# Side chains and backbone at a nanobody interface with YaaA

The target is the peroxide stress protein YaaA from Acinetobacter baumannii.

Target sequence: YSSNMYGDEIYLCNKADEYYKSVNEKKIKAEIVKPVFLDQKNGKYKVISFYAKKARGLMARFIIENQLNKAEDIKAFNTEGYYFDADNSSAKELVFKRDEQ

Starting nanobody, numbered sequentially along the chain: QVQLVESGGGLVQAGDSLRLACAASGISSSLLAMGWFRQAPGKEREYIARIFWNSGSTYYADSVKGRYTISRDNAKNTAYLQMNSLKPEDTANYYCAAVEAGRRGGSGYRYHYWGQGTQVTVSS

Predicted structure:
């Protein structure tokens, strides 16, 4: 029941998930959030598939190494020059940007 | 421009407790996390504890789990490390570090700011 990244979504698994899992046989779903990775090219931020795939791997490592289980803590991710963009994020979609070199 | 100042280190005997503090100033954005590291002479720096600033979620290395407690006071931008049941092996220079919102990381995960350290010496 560790939080982890599956595809392009993060499944947040906290200690309450085990309680819900055993309640009535049913419903047990981790909170799901989607990190979006934007890279700057020619002054504009956009998804670049190659970089976003690598960033998802970096995010997965961050989640595992820090045993993350809350969406708010995902905002601290800053590997490889990325940083959280609060203005363009929502509760379910966390946007990270990286500036051009 | 962010400065981290550690305090509370000193010389104590095995079994004693100490409380370290790390005060942050000069913050232009919000803090996202603070961590504590230690380094004994001739050894690599060890990551020992971290607190995420908004949620309060904590992490501890196995070497200190159960004996150390990290906490924070959001209003004072200060983290604390309560160290109980100290052993001679805990002797080290203790550093705090911080992650600020809107600041880039490096090639790995990055704490953007570091204190100068406070010495803890535990005699038997």
């Amino acid at each position: 029941y560790s939080s982890n990244m599956y595809g392009d979504e993060i499944y947040l698994c906290n200690k309450a998930d085990e309680y819900y899992k055993s309640v009535n046989e049913k419903k047990i779903k981790a909170e799901i959030v989607k990190p979006v990775f934007l890279d700057q090219k020619n002054g504009k931020y956009k998804v670049i598939s190659f970089y976003a795939k690598k960033a998802r791997g970096l995010m997965a490592r961050f989640i595992i190494e820090n045993q993350l289980n809350k969406a708010e803590d995902i905002k601290a991710f800053n590997t490889e020059g990325y940083y959280f963009d609060a203005d363009n994020s929502s509760a379910k979609e966390l946007v990270f940007k990286r500036d051009e070199q | 421009q962010v400065q981290l100042v550690e305090s509370g280190g000193g010389l104590v005997q095995a079994g004693d407790s100490l409380r370290l503090a790390c005060a942050a100033s000069g913050i232009s954005s919000s803090l996202l996390a603070m961590g504590w590291f230690r380094q004994a002479p001739g050894k690599e720096r060890e990551y020992i504890a971290r607190i995420f600033w908004n949620s309060g979620s904590t992490y501890y290395a196995d070497s200190v789990k159960g004996r150390y407690t990290i906490s924070r006071d959001n209003a004072k931008n200060t983290a604390y490390l309560q160290m109980n049941s100290l052993k001679p092996e805990d002797t080290a220079n203790y550093y705090c570090a911080a992650v600020e919102a809107g600041r880039r990381g490096g090639s790995g995960y990055r704490y953007h700011y570091w204190g100068q350290g406070t010495q803890v010496t535990v005699s038997s």

All structures and outcomes described here were computed, and none was measured in an experiment.

## Positions in CDR2 and CDR3

The first candidate, Ser57Asp/Tyr109Phe, was predicted to be tolerated, and the starting nanobody remained the parent sequence. Binder Ser57 had hydrogen-bonded to target Asp73, whereas aspartate put a like charge beside it. Binder Tyr109 had rested against target Phe62, Ala76, Phe77 and Asn78 and hydrogen-bonded to the Ala76 backbone. Phenylalanine lost that bond and the Phe77 contact but kept the rest, suggesting that the ring mattered more than its hydroxyl.

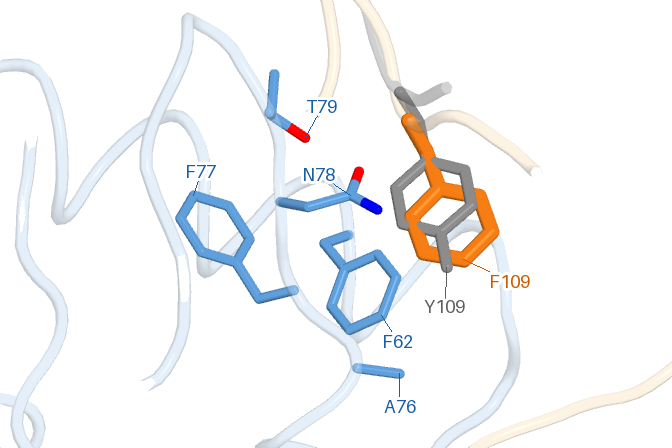
Tyr109Phe beside target Phe62, Ala76, Phe77, Asn78 and Thr79, with the old side chain gray, the new one orange and target residues blue, as in all close-ups. These views use one predicted model apiece and draw its polar contacts as dashes; the text follows the consensus of the predictions, so the two can differ.

Gly105Glu/Tyr109Glu was predicted to impair binding severely and was discarded. Binder Gly105 had made a backbone hydrogen bond with target Asn78, but this candidate could not be placed reliably on the target. Exchanging an aromatic ring for a carboxylate beside target Phe62 was plausibly costly, although either glutamate could have been responsible.

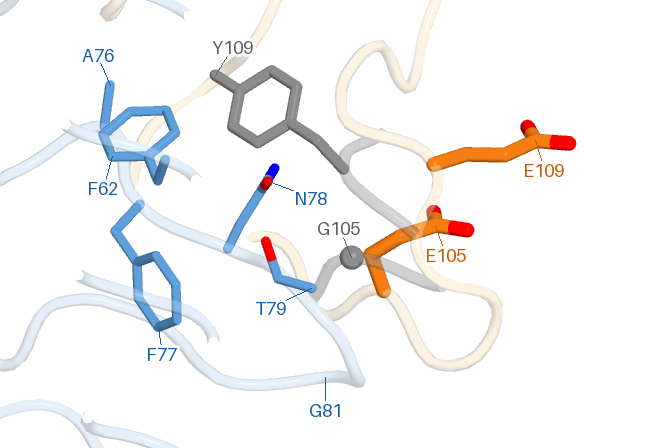
Gly105Glu/Tyr109Glu with target Phe62, Ala76, Phe77, Asn78, Thr79 and Gly81.

With Gly106Ile, predicted affinity was lower, so the parent sequence stood. The backbone of binder Gly106 had bonded to that of target Glu80, while the variant's binding position was uncertain. Glycine can adopt backbone angles that a branched residue cannot, and the loop may have needed that freedom.

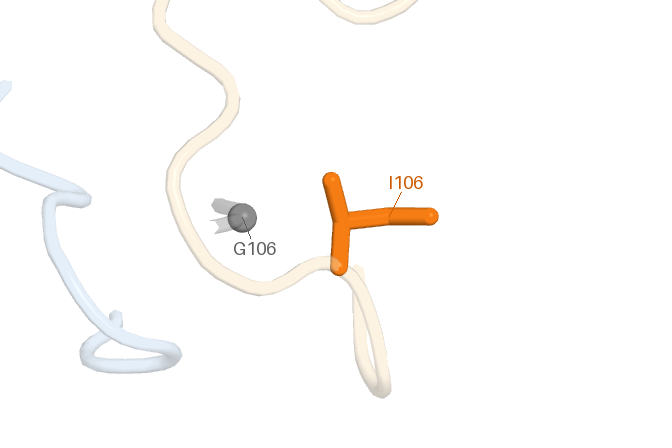
Gly106Ile laid onto the parent's pose, with no target residue near enough to draw.

Arg103Lys came out ahead in the prediction and became the parent sequence. Both side chains were positive, and both only grazed target Asn78, Tyr82 and Tyr83, so their own contacts did not explain the gain. A backbone hydrogen bond appeared between binder Ser107 and target Glu80, perhaps reflecting a small adjustment of the loop.

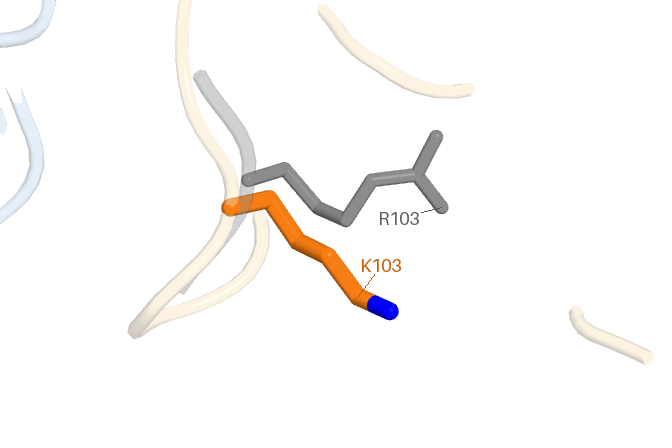
Arg103Lys, with no target residue within drawing distance.

Gly106Tyr/Gly108Asn fell far behind in the prediction and was dropped. In the parent, binder Gly106 bonded to the backbones of target Glu80 and Gly81, and binder Gly108 brushed target Asn78, Thr79 and Glu80. No dependable placement emerged for the variant, possibly because the added side chains disturbed this close approach of the two chains.

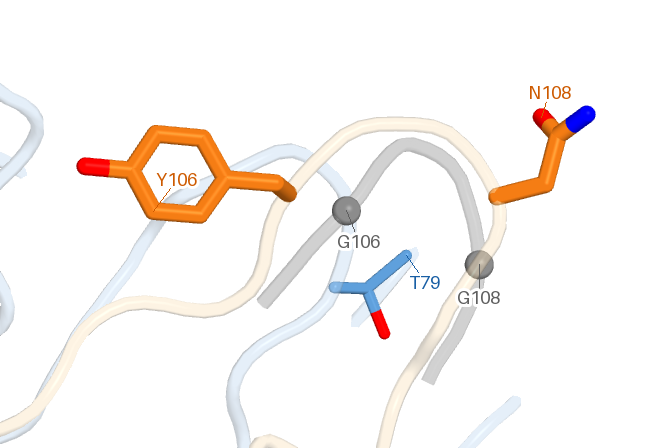
Gly106Tyr/Gly108Asn near target Thr79.

Gly102Ser/Arg110Met was predicted to be highly damaging and was not kept. Binder Gly102 had lain at the fringe of target Tyr83 and Phe84, and binder Arg110 had bonded to target Asn78 through its backbone. Methionine could in principle make that bond too, so the old contacts did not explain why the modelled complex became uncertain.

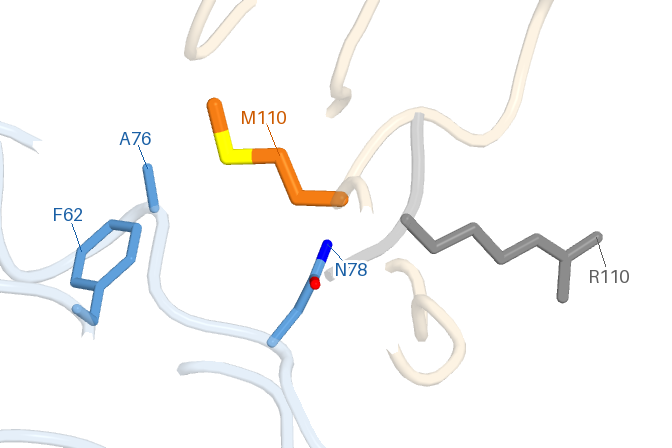
Arg110Met laid onto the parent's pose, beside target Phe62, Ala76 and Asn78.

## The three CDRs and their neighbors on the target

For Leu32Trp/Asn54Arg, predicted affinity was much lower, and the parent sequence was retained. Binder Leu32 in CDR1 had sat against target Ala76, and binder Asn54 in CDR2 against target Glu72. Arginine might seem a natural partner for glutamate, yet the candidate had no reliable binding position. One or both larger side chains may have crowded the target helix.

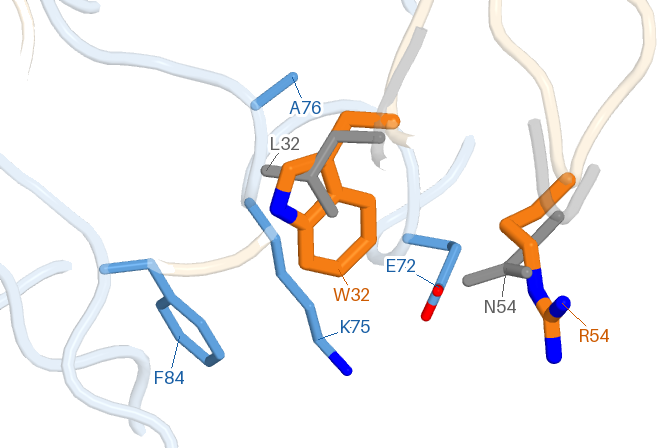
Leu32Trp/Asn54Arg with target Glu72, Lys75, Ala76 and Phe84.

Arg104Pro/Ser107Pro was predicted to improve binding greatly and became the new parent sequence. Binder Arg104 had contacted target Gly81 and formed a salt bridge with target Asp99; proline gave up the bridge and nestled against target Gly81 and Tyr83. Binder Pro107 lost the serine's backbone bond to target Glu80 and only skimmed Thr79 and Glu80. Proline restricts the backbone, so one or both replacements may have held this glycine-rich loop in a suitable shape.

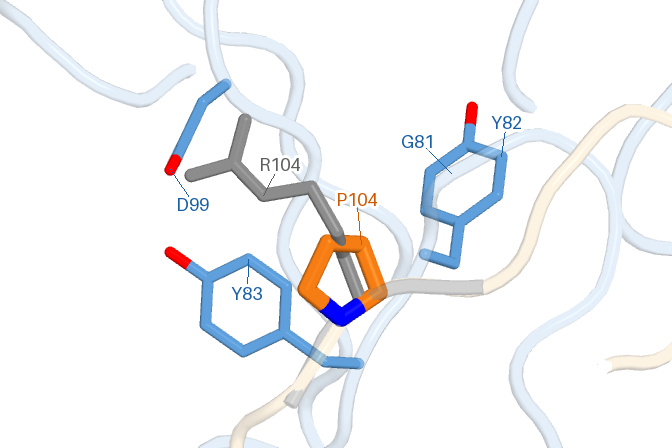
Arg104Pro with target Gly81, Tyr82, Tyr83 and Asp99.

Phe52Tyr/Tyr109Leu came out far behind in the prediction and was set aside. Binder Tyr52 kept the phenylalanine's contacts with target Leu68, Asp73 and Ala76. Binder Leu109, however, reached only target Phe62 and lost the bond to the Ala76 backbone, making it the likelier cause. New contacts from binder Ser57 to target Lys70, and binder Tyr59 to target Asn66 and Gln67, did not compensate.

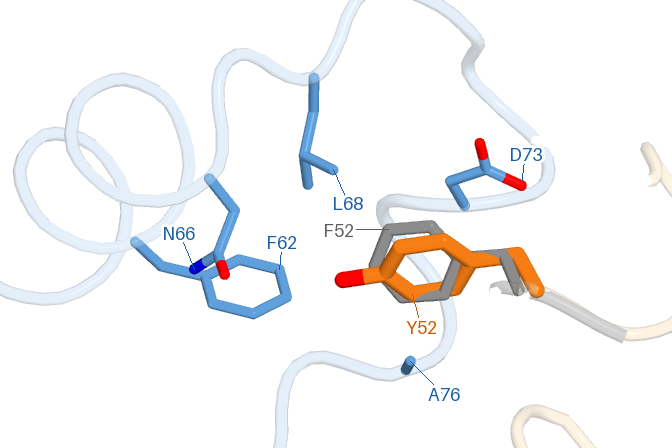
Phe52Tyr among target Phe62, Asn66, Leu68, Asp73 and Ala76.

Ala33Val/Ala101Leu was predicted to be advantageous and was carried forward. Neither binder alanine had made a consistent contact. Leu101 now lay against target Phe84, and Val33 lightly met target Ala76. Binder Phe52 also gained contact with target Asn66, while binder Ser57 lost its bond to target Asp73. Added nonpolar contact was a plausible explanation, though the two replacements were not tested separately.

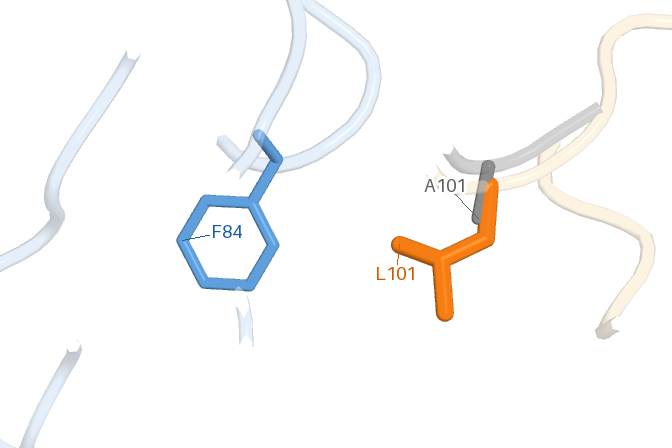
Ala101Leu beside target Phe84.

## CDR3 along the target loop

The reversion Pro104Arg was predicted to impair binding, so proline stayed. Arginine restored the salt bridge with target Asp99 and touched target Tyr83, but left Gly81. Binder Gly105 lost its backbone bonds to target Asn78 and Gly81, and binder Asn54 its bond to target Glu72. This single replacement isolated a benefit of Pro104, which probably helped align the neighboring backbone.

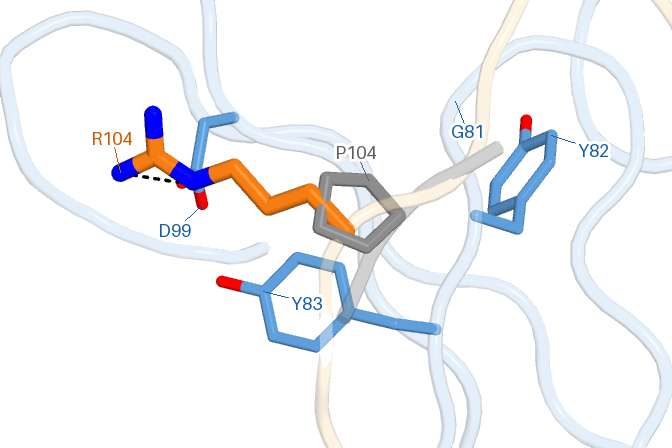
Pro104Arg with target Gly81, Tyr82, Tyr83 and Asp99.

Predicted affinity was far lower for Gly108Asp/Tyr109Leu, which was rejected. Neither new residue held a consistent contact with the target. Binder Phe52 lost target Phe62, and binder Gly106 lost its backbone bond to target Gly81, although binder His112 gained a bond to target Asn78. Leucine again failed to reproduce the ring's contacts, and the aspartate may have added to the cost.

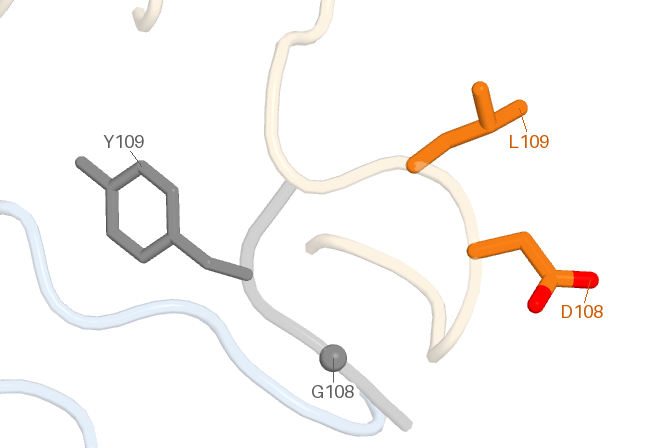
Gly108Asp/Tyr109Leu, with the parent laid onto the candidate's pose and no target residue near enough to draw.

Gly105Asn/Tyr109Trp was predicted to be very damaging and left the parent sequence in place. Binder Asn105 touched target Asn78 but kept its backbone bond only with target Gly81. Binder Trp109 preserved most of the tyrosine's contacts and added a hydrogen bond to target Asn78. Farther away, binder Arg50 lost a bond to target Asn66, and binder Phe52 left target Phe62 and Asn66, while binder Ser55 gained target Glu72. The extra bulk may have shifted CDR2 despite a reasonable local fit.

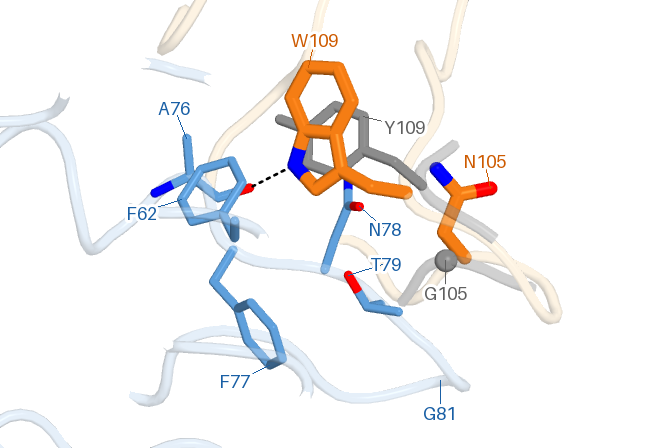
Gly105Asn/Tyr109Trp with target Phe62, Ala76, Phe77, Asn78, Thr79 and Gly81.

Tyr109Asn came out behind in the prediction and was not adopted. The small polar side chain kept none of the tyrosine's contacts. Binder Arg110 gained contact with target Phe62, and both it and binder His112 formed bonds to target Asn78. However, binder Phe52 lost target Phe62 and Asn66, and binder Gly105 lost its bond to target Gly81. The ring thus appeared to support the surrounding interface as well.

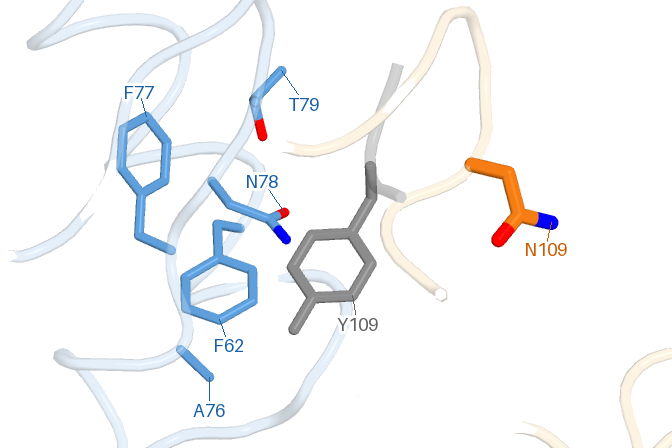
Tyr109Asn beside target Phe62, Ala76, Phe77, Asn78 and Thr79.

Lys103Arg left predicted affinity essentially unchanged, and lysine was retained. Either residue made only glancing contact with target Asn78, Tyr82 and Tyr83, though the bond from binder Ser57 to target Asp73 returned. The earlier advantage of lysine may therefore have depended on the surrounding loop, which had since changed.

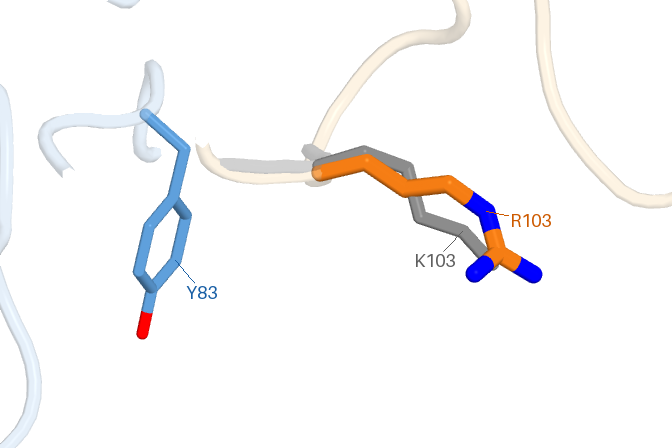
Lys103Arg near target Tyr83.

Gly106Leu/Gly108Thr was predicted to impair binding sharply and was discarded. Neither new residue stayed in contact with the target, and the backbone bonds from binder position 106 to target Glu80 and Gly81 disappeared. Binder Tyr109 lost target Phe62, while binder Ser55 took over from Asn54 at target Glu72. The result fitted the idea that this loop needed glycine to lie close to the target.

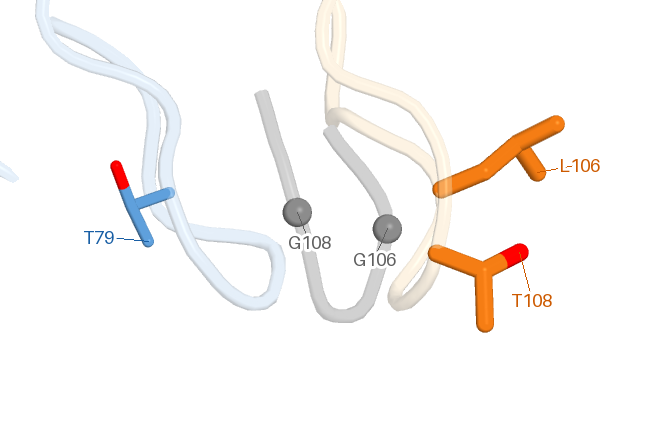
Gly106Leu/Gly108Thr near target Thr79.

Gly105Tyr/Gly108Tyr finished far behind in the prediction and was not kept. Binder Tyr105 leaned against target Asn78 and retained the backbone bond to target Gly81, but lost the one to Asn78. Binder Tyr108 found no lasting partner. Binder Gly106 also lost its bonds to target Glu80 and Gly81, and binder Tyr109 its bond to target Ala76, suggesting that the added rings displaced the loop.

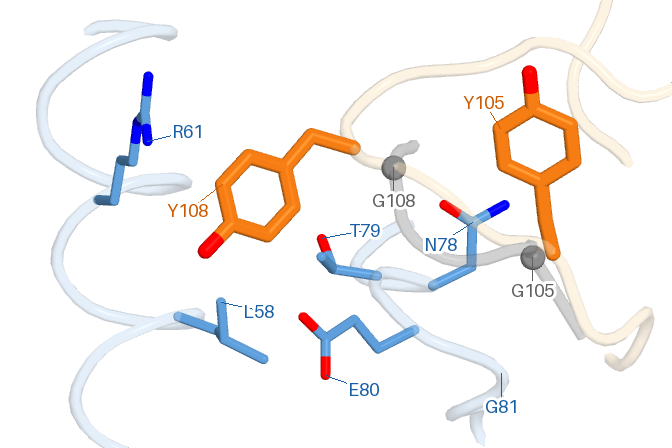
Gly105Tyr/Gly108Tyr with target Leu58, Arg61, Asn78, Thr79, Glu80 and Gly81.

## The interface as a whole

The best design carried Ala33Val/Ala101Leu/Arg103Lys/Arg104Pro/Ser107Pro. Its predicted affinity was much higher than that of the starting nanobody, and its interface was modelled with confidence.

Final sequence: QVQLVESGGGLVQAGDSLRLACAASGISSSLLVMGWFRQAPGKEREYIARIFWNSGSTYYADSVKGRYTISRDNAKNTAYLQMNSLKPEDTANYYCAAVELGKPGGPGYRYHYWGQGTQVTVSS

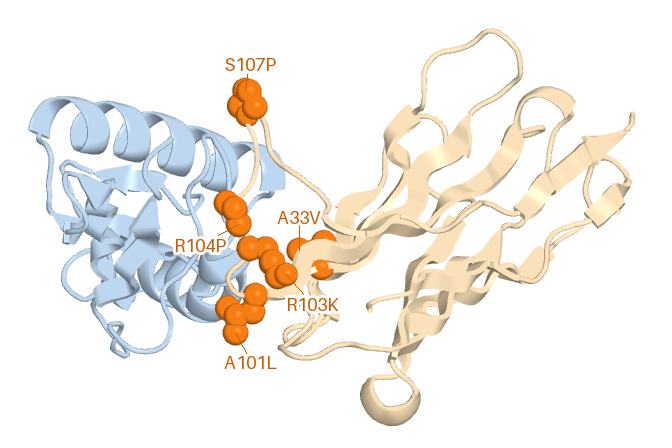
The final complex, with the target pale blue, the binder pale orange and side chains that differ from the start as orange spheres.

The predictions favored a CDR3 that paired its backbone with target Asn78, Glu80 and Gly81 through binder Gly105 and Gly106. Every candidate that replaced glycine at 105, 106 or 108 fell behind, although only 106 was tested alone. Proline was preferred at binder 104, beside target Gly81 and Tyr83, even at the price of a salt bridge. Pro107 and the nonpolar Val33 and Leu101, the last against target Phe84, were favored as members of pairs. Binder 103 accepted lysine or arginine in the final setting.

At binder 109, the predictions favored a tyrosine-sized aromatic ring against target Phe62, Ala76 and Asn78, with phenylalanine apparently tolerated. Binder Leu32 and Phe52 supplied further nonpolar contact around target Ala76. Binder Arg50, Asn54 and Ser55 hydrogen-bonded to target Asn66, Glu72 and Asp73, respectively, and the Arg110 backbone to target Asn78. The changes to avoid, according to the predictions, were adding side chains at the CDR3 glycines, removing the ring at 109, and enlarging positions 32 and 54 together.